Biochemist: An arginine sits on a strand of our target, a DUF1826 domain-containing protein from Gammaproteobacteria, facing an aspartate on a 64-residue minibinder.

The target is MLANTTHTPAAIPPGKRPHPPRSVISGDIECLTDIFLEDVNLAVWERPADPELGEFARVFAEQAGSLQRFISIRPDEPAADILPGWAKALPGAGQWLSDVHEVIEMFCCLFEPTAIGVRLHVLNGTMCPRFHVDRVAARLLVTYSGKGTEWLAEDSVSRSPDNGRLPEQTVSASDIRGIAVNAVAILKGELWEGNEGQGLIHRSPDPQGMPRLVLALDWLS

The starting binder is MTEEKKKLILQLFDIFSGEAFSVIENKSLTKEQKKEKIENFPDYFKELKDDPEALEFLFKVFGV

In silico complex, binder last:
Amino acid sequence: MLANTTHTPAAIPPGKRPHPPRSVISGDIECLTDIFLEDVNLAVWERPADPELGEFARVFAEQAGSLQRFISIRPDEPAADILPGWAKALPGAGQWLSDVHEVIEMFCCLFEPTAIGVRLHVLNGTMCPRFHVDRVAARLLVTYSGKGTEWLAEDSVSRSPDNGRLPEQTVSASDIRGIAVNAVAILKGELWEGNEGQGLIHRSPDPQGMPRLVLALDWLS
Amino acid sequence: MTEEKKKLILQLFDIFSGEAFSVIENKSLTKEQKKEKIENFPDYFKELKDDPEALEFLFKVFGV
Repeated sequence: MLANTTHTPAAIPPGKRPHPPRSVISGDIECLTDIFLEDVNLAVWERPADPELGEFARVFAEQAGSLQRFISIRPDEPAADILPGWAKALPGAGQWLSDVHEVIEMFCCLFEPTAIGVRLHVLNGTMCPRFHVDRVAARLLVTYSGKGTEWLAEDSVSRSPDNGRLPEQTVSASDIRGIAVNAVAILKGELWEGNEGQGLIHRSPDPQGMPRLVLALDWLS
Repeated sequence: MTEEKKKLILQLFDIFSGEAFSVIENKSLTKEQKKEKIENFPDYFKELKDDPEALEFLFKVFGV
């Protein structure tokens, strides 16, 4: 439900067939607009490698150890406060913040939000979070260092959309997909109008001794 | 409270951030009213259901 509208969406028109959710993964930035297709719940732009972004992210994540920061911004507000003060002095911080700004601009261009949740995580625990679906309309993720977010293609999942609780996923390692490091991923959640019960099933991976630096942007309003 | 449960509660912050934002930022709600609107979030994970310690940690994480 994208706008808490009082209008019920029209039923699917005759001749239009619902399809199981699918993913789009491409080196072409224009693939991000495919998130607006009714049957796409994941769009991933696999960006060219950027060794300077990777080096900053690795150093920051190692020095932070474990970190979770959240700020809520309007589209015209800066996001630099997502970094702790000590990290702003690290080599490459300015370039990394410039990339965060670019990613926020992409998010704003796509969704025209009025409020954005900016989340920054350094994840280094030995326990993986449970597979889940998000209770937002859409979320953007970038993993700058460490393992990328894990997700399940629709042919591998178990769903219970009616109760709001996702069943435990019984999957083999070969069923688990990963989002590439430095890729820009947009995930549909359960609050996207027409995507109820179809949100992307995903989790944080086991870091395997390498701290993960993850940026998330939430479409809050 | 176990480290596993703490991680699950932090994951609830990620899962429910959109719904929580409208509640937490609503200046017309009392602290108690905000708690009432988010108190069912732990039901998302069976390990957290009916766990008062988990609920207390959730309130801390969500800033209520």

Structural biologist: That is target Arg119, paired with Asp14 on the binder's first helix. All structures and binding effects here are computational predictions, not measurements.

Biochemist: How would a mutant with p.Glu4Asp, p.Gly18Asp and p.Glu47Gln compare with the starting binder?

Structural biologist: Predicted affinity is far lower, with no reliable pose. Gln47 cannot form Glu47's salt bridge to target Arg130, and Asp18 would put a charge near hydrophobic target Val136 and Leu220. Either could hurt. The starting design remains the current lead.

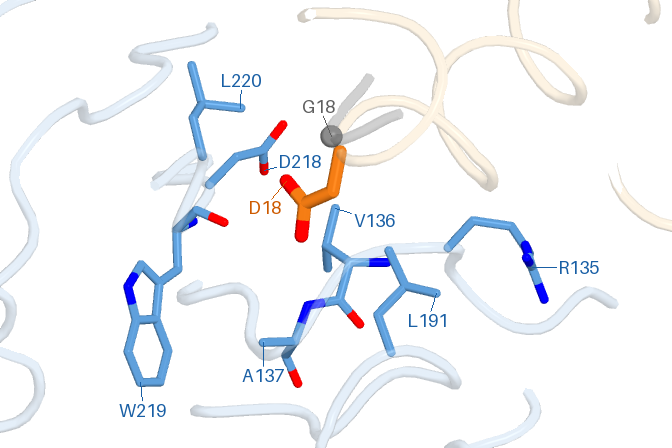
Binder p.Gly18Asp overlaid on the earlier pose near target Arg135, Val136 and Leu220, with the old residue gray, the new orange and the target blue. In every panel, a dashed line is a polar contact in that particular model; the text goes by what most predictions agree on, which may be fewer bonds.

Biochemist: What would you anticipate from p.Lys7Met, p.Glu25Phe and p.Lys46Pro?

Structural biologist: A predicted improvement. Glu25 has no stable partner, whereas Phe25 lies against target Phe70, Ile71 and Ser72. Met7 keeps the contact with target Met127, and Pro46 settles against target Arg165. Added nonpolar packing probably helps, though the credit is shared. This becomes the current lead.

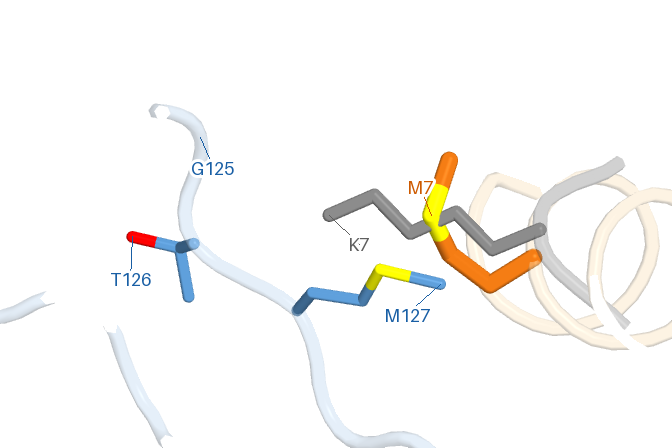
Binder p.Lys7Met beside target Thr126 and Met127.

Biochemist: Is complex formation favoured by p.Glu19Gln?

Structural biologist: It is predicted to be essentially unaffected. The salt bridge to target Arg135 disappears and nothing replaces it, so that pair seems dispensable. The current lead keeps Glu19.

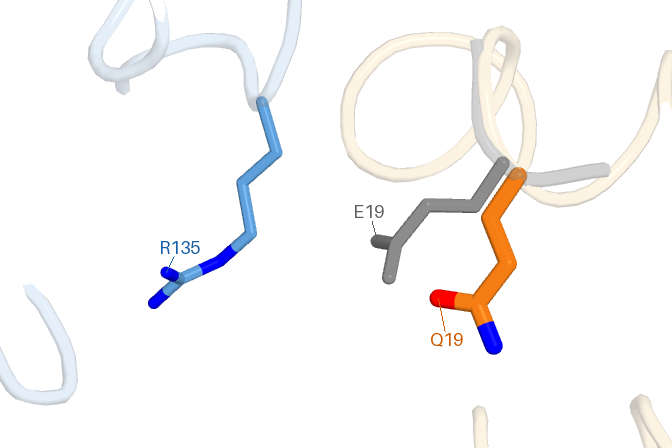
Binder p.Glu19Gln with target Arg135.

Biochemist: Do p.Leu8Phe, p.Asp14Asn and p.Pro46Lys tighten or loosen modelled binding?

Structural biologist: They loosen it greatly, by the look of it. Neutral Asn14 hydrogen-bonds to target Arg119, His132, Asp134 and Arg139, but forfeits the salt bridge. Positions 8 and 46 lose their packing on target Arg130 and Arg165, respectively. The new hydrogen bonds apparently cannot compensate.

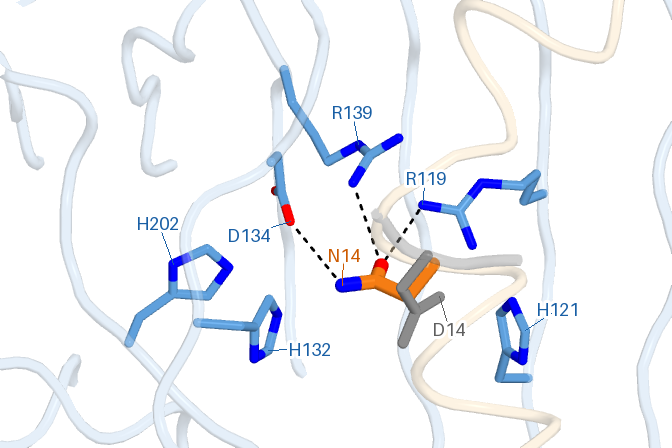
Binder p.Asp14Asn among target Arg119, His132, Asp134 and Arg139.

Biochemist: Imagine the current lead with p.Asp14Gln, p.Phe25Tyr and p.Glu47Met.

Structural biologist: Expected affinity is much lower, and no convincing complex emerges. The carboxylates that pair with target Arg119 and Arg130 are both gone, a likelier cause than the added hydroxyl at 25.

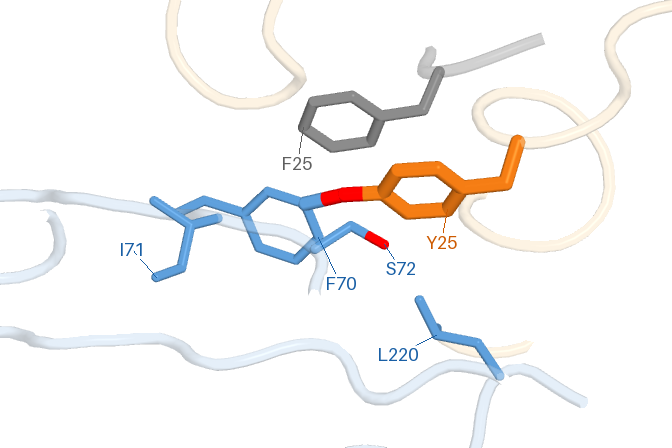
Binder p.Phe25Tyr overlaid near target Phe70, Ile71 and Ser72.

Biochemist: What would you expect from p.Glu47Arg alone?

Structural biologist: A steep predicted decline. This binder loop residue gives up its salt bridge to target Arg130 and finds no other partner, while neighbouring Pro46 comes off target Arg165. A positive charge probably suits this arginine-rich surface poorly.

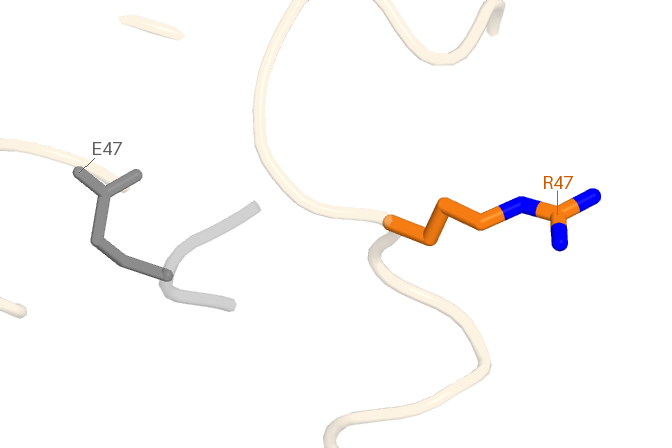
Binder p.Glu47Arg, with the old binder overlaid on the new pose and no target residue near enough to draw.

Biochemist: Do p.Met7Lys, p.Phe21Arg and p.Pro46Lys favour or disfavour the complex?

Structural biologist: They strongly disfavour it in the prediction, leaving no dependable pose. The lysines merely restore starting residues, so I suspect Arg21. Phe21 rests on target Phe70, Gly117, Arg119 and Leu220, and arginine would bring a charge into that largely nonpolar patch, beside another arginine.

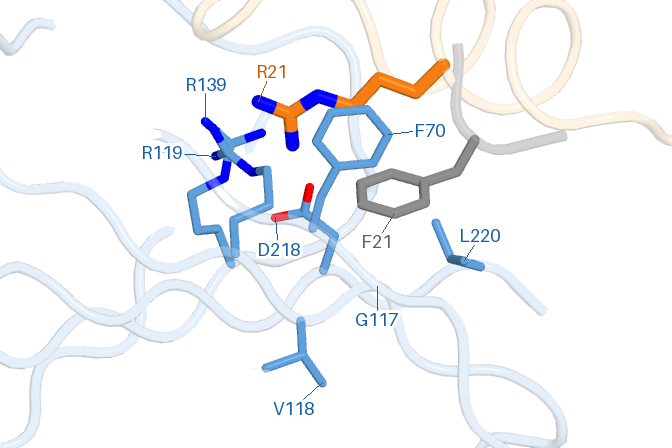
Binder p.Phe21Arg overlaid on the earlier pose near target Phe70, Gly117, Arg119 and Leu220.

Biochemist: Is modelled binding tightened or loosened by p.Leu10Ile, p.Glu36Lys and p.Phe45Tyr?

Structural biologist: Tightened, it appears, and this becomes the current lead. Ile10 grazes target His121 as well as Gln68, and Tyr45 brushes target His132 and Arg165 as well as Arg130. Position 36, on the binder's second helix, has no lasting contact either way. Such light touches don't clearly explain the gain.

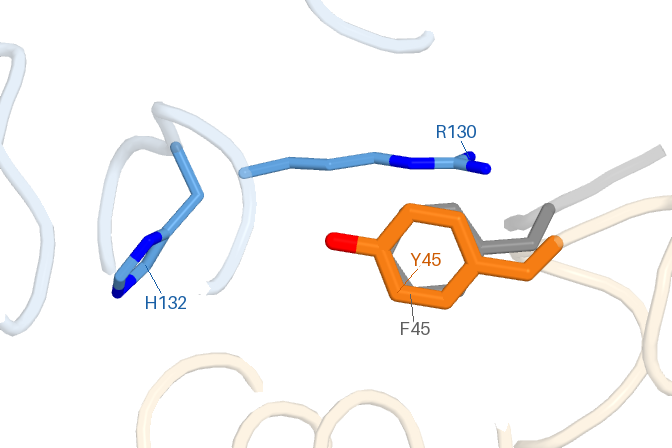
Binder p.Phe45Tyr beside target Arg130 and His132.

Biochemist: How would a version with p.Glu4Asp, p.Phe13Tyr and p.Phe16His compare?

Structural biologist: Its predicted affinity is far lower. The binder shifts, and the shorter Asp4 trades a salt bridge with target Arg130 for contacts with target Thr126 and Met127. Tyr13 loses target Gln68, and His16 only skims target Arg135, where Phe16 sits snugly. The more polar rings may seat the helix less well.

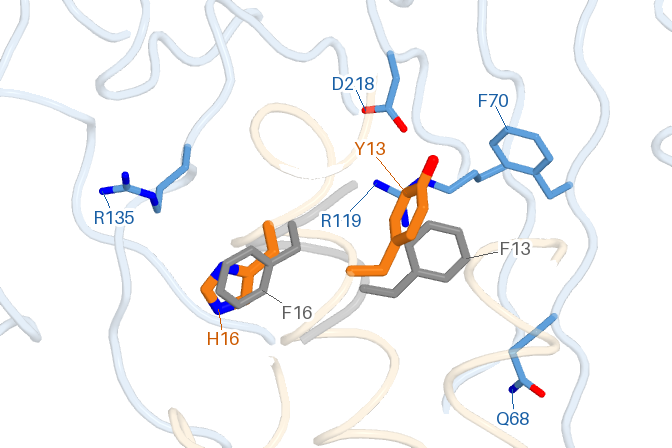
Binder p.Phe13Tyr and p.Phe16His with target Gln68, Phe70, Arg119 and Arg135.

Biochemist: What do you anticipate for p.Met7Phe, p.Gln11Ser and p.Phe25Ala?

Structural biologist: A large computed decline. Phe7 packs against target Met127 and Pro129, but Ser11 seems too short for Gln11's hydrogen bonds to target His132 and the Arg130 backbone. Ala25 also abandons the patch around target Phe70.

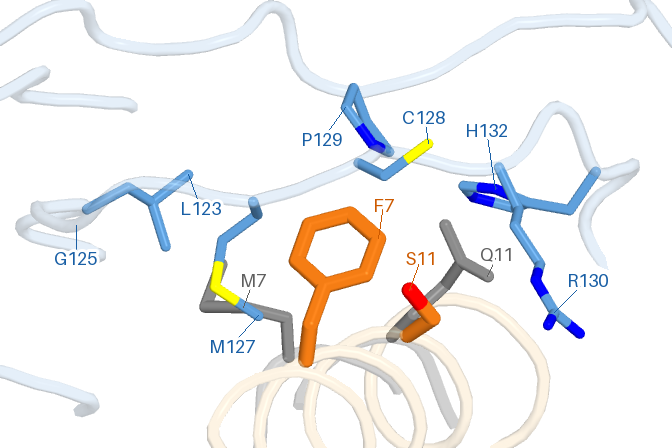
Binder p.Met7Phe and p.Gln11Ser near target Met127, Pro129, Arg130 and His132.

Biochemist: Is association favoured by p.Phe13Ile, p.Glu19Lys and p.Ile24Thr?

Structural biologist: It is predicted to be heavily disfavoured. Ile13 keeps target Phe70 and Arg119 but loses Gln68, and Thr24 lets go of target Phe70. Lys19 breaks the bridge to target Arg135. Since Gln19 is tolerated, I suspect the reversed charge or the thinner hydrophobic cover.

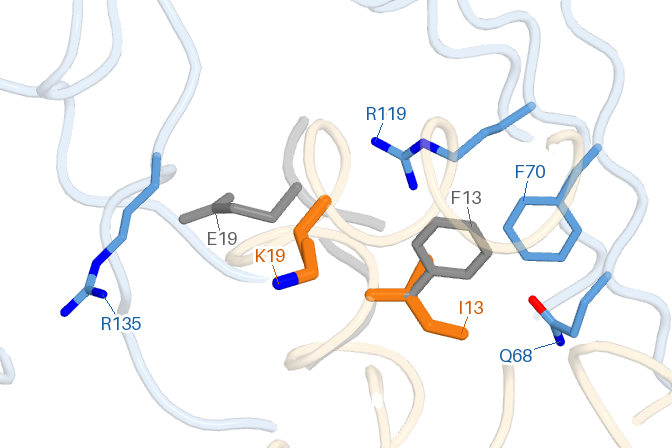
Binder p.Phe13Ile and p.Glu19Lys with target Gln68, Phe70, Arg119 and Arg135.

Biochemist: Does p.Gly18Val tighten or loosen the modelled interaction?

Structural biologist: It looks tighter. Glycine scarcely reaches the target, whereas valine packs against target Val136. A small hydrophobic side chain plausibly fills a gap that would not suit the charged aspartate we saw earlier. Val18 joins the current lead.

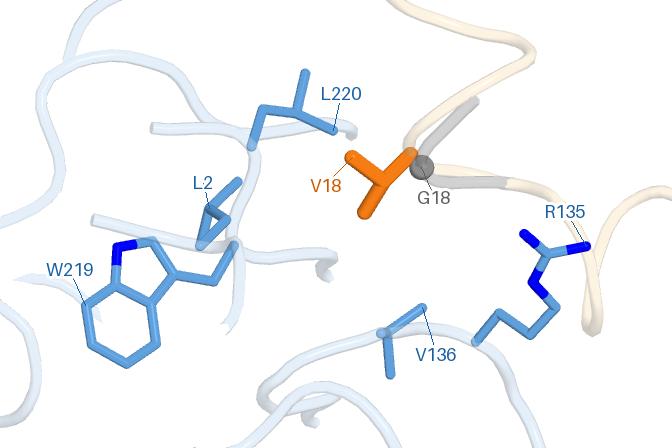
Binder p.Gly18Val beside target Arg135, Val136 and Leu220.

Biochemist: Picture that binder with p.Glu4Asp, p.Leu8Gly and p.Asp14Glu.

Structural biologist: Expected affinity is much lower, although Glu14 keeps the salt bridge to target Arg119. Asp4 and Gly8 both lose hold of target Arg130, and glycine may destabilise the helix. The longer acid at 14 cannot be judged separately.

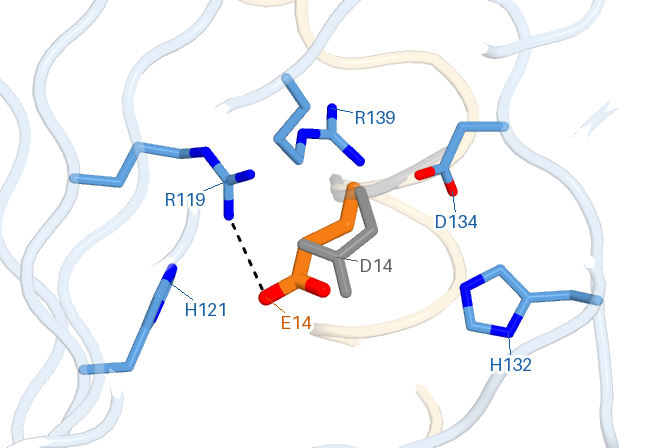
Binder p.Asp14Glu among target Arg119, His121 and Arg139.

Biochemist: What would follow from p.Ile10Glu, p.Asp14Asn and p.Phe25Glu?

Structural biologist: A sharp predicted decline. Glu10 leaves target Gln68, Glu25 leaves the target's Phe70 strand, and Asn14 again exchanges its salt bridge for hydrogen bonds. Acids seem useful opposite particular arginines, but poor replacements for packing residues.

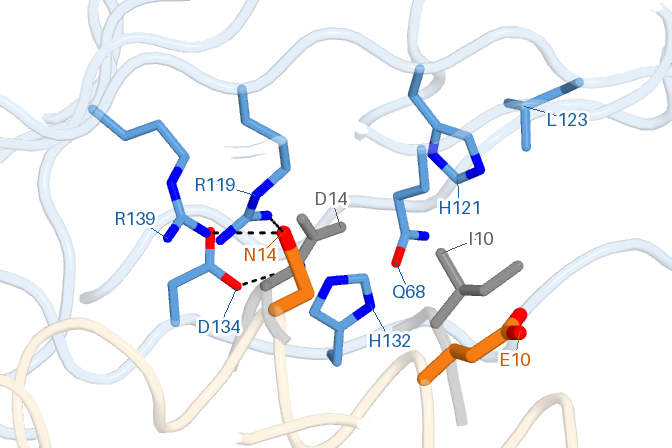
Binder p.Asp14Asn and p.Ile10Glu near target Gln68, Arg119, His132 and Arg139.

Biochemist: Do p.Glu3Asp, p.Ile10Leu and p.Phe16Gln favour complex formation?

Structural biologist: They are predicted to disfavour it severely, with no trustworthy pose. Glu3 hardly meets the target, and Leu10 is present in earlier leads. That points tentatively to losing the Phe16 ring against target Arg135.

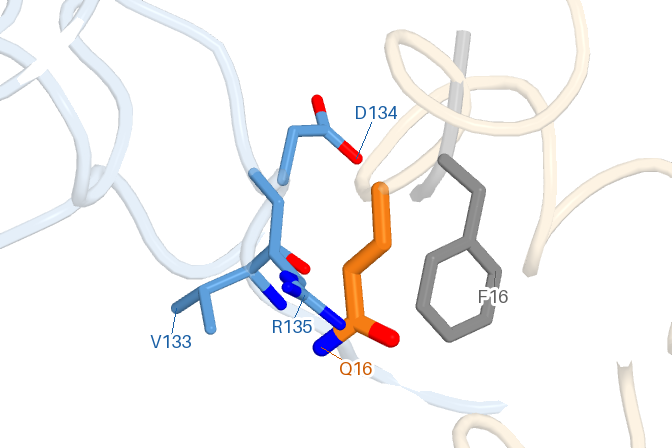
Binder p.Phe16Gln overlaid on the earlier pose beside target Val133, Asp134 and Arg135.

Biochemist: With p.Met7Leu, p.Phe16Gln and p.Glu47Trp, is modelled binding tighter or looser?

Structural biologist: Far looser, it seems, again without a settled pose. Met7 only grazes the target, so the likelier costs are the ring on target Arg135 and the acid paired with target Arg130.

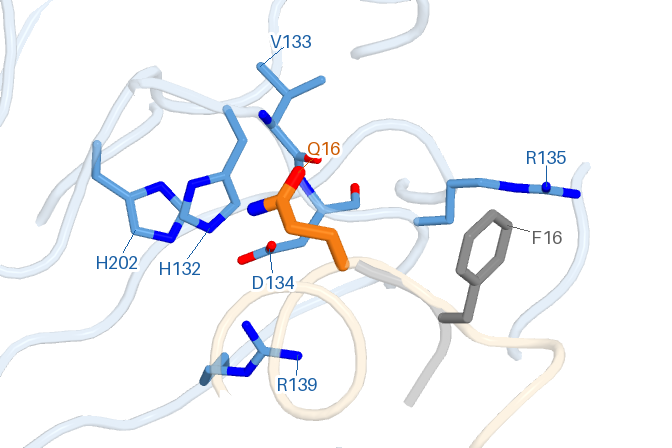
Binder p.Phe16Gln overlaid on the earlier pose near target His132, Arg135 and Arg139.

Biochemist: Which design comes out best overall?

Structural biologist: The current lead, carrying p.Lys7Met, p.Leu10Ile, p.Gly18Val, p.Glu25Phe, p.Glu36Lys, p.Phe45Tyr and p.Lys46Pro. It is predicted to bind far better than the start, with a confidently modelled interface.

Its sequence is MTEEKKMLIIQLFDIFSVEAFSVIFNKSLTKEQKKKKIENFPDYYPELKDDPEALEFLFKVFGV

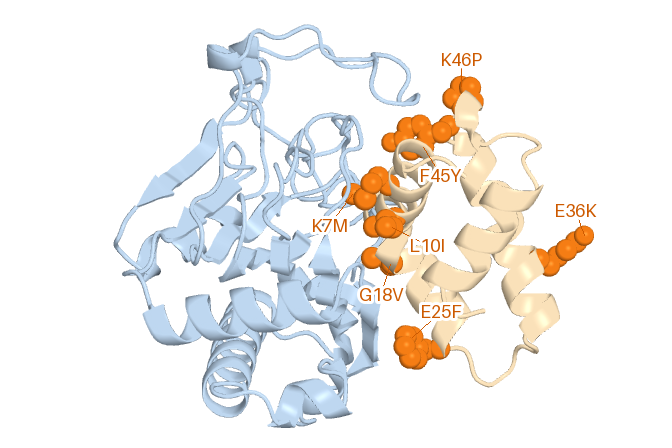
The whole final complex, with the target pale blue, the binder pale orange and the substituted side chains as orange spheres.

Biochemist: So what does this target want from a binder?

Structural biologist: The predictions favour a first helix with Phe13, Phe21, Ile24 and Phe25 covering the area around target Phe70, Phe16 against target Arg135, and a small hydrophobe at 18 against target Val136. Its polar anchors are Asp14 at target Arg119, Gln11 at target His132, and Ser17 at target Arg139 and Asp218. Binder Glu4, Leu8 and Glu47 gather around target Arg130, while Tyr44, Tyr45 and Pro46 meet target Arg165.

They argue against reversing the charge at 47 and, less firmly because those substitutions come in groups, against neutralising Asp14, shortening residues 4, 8 or 11, or making the packing positions polar. Glu19 can become glutamine at little predicted cost, so not every salt bridge counts equally.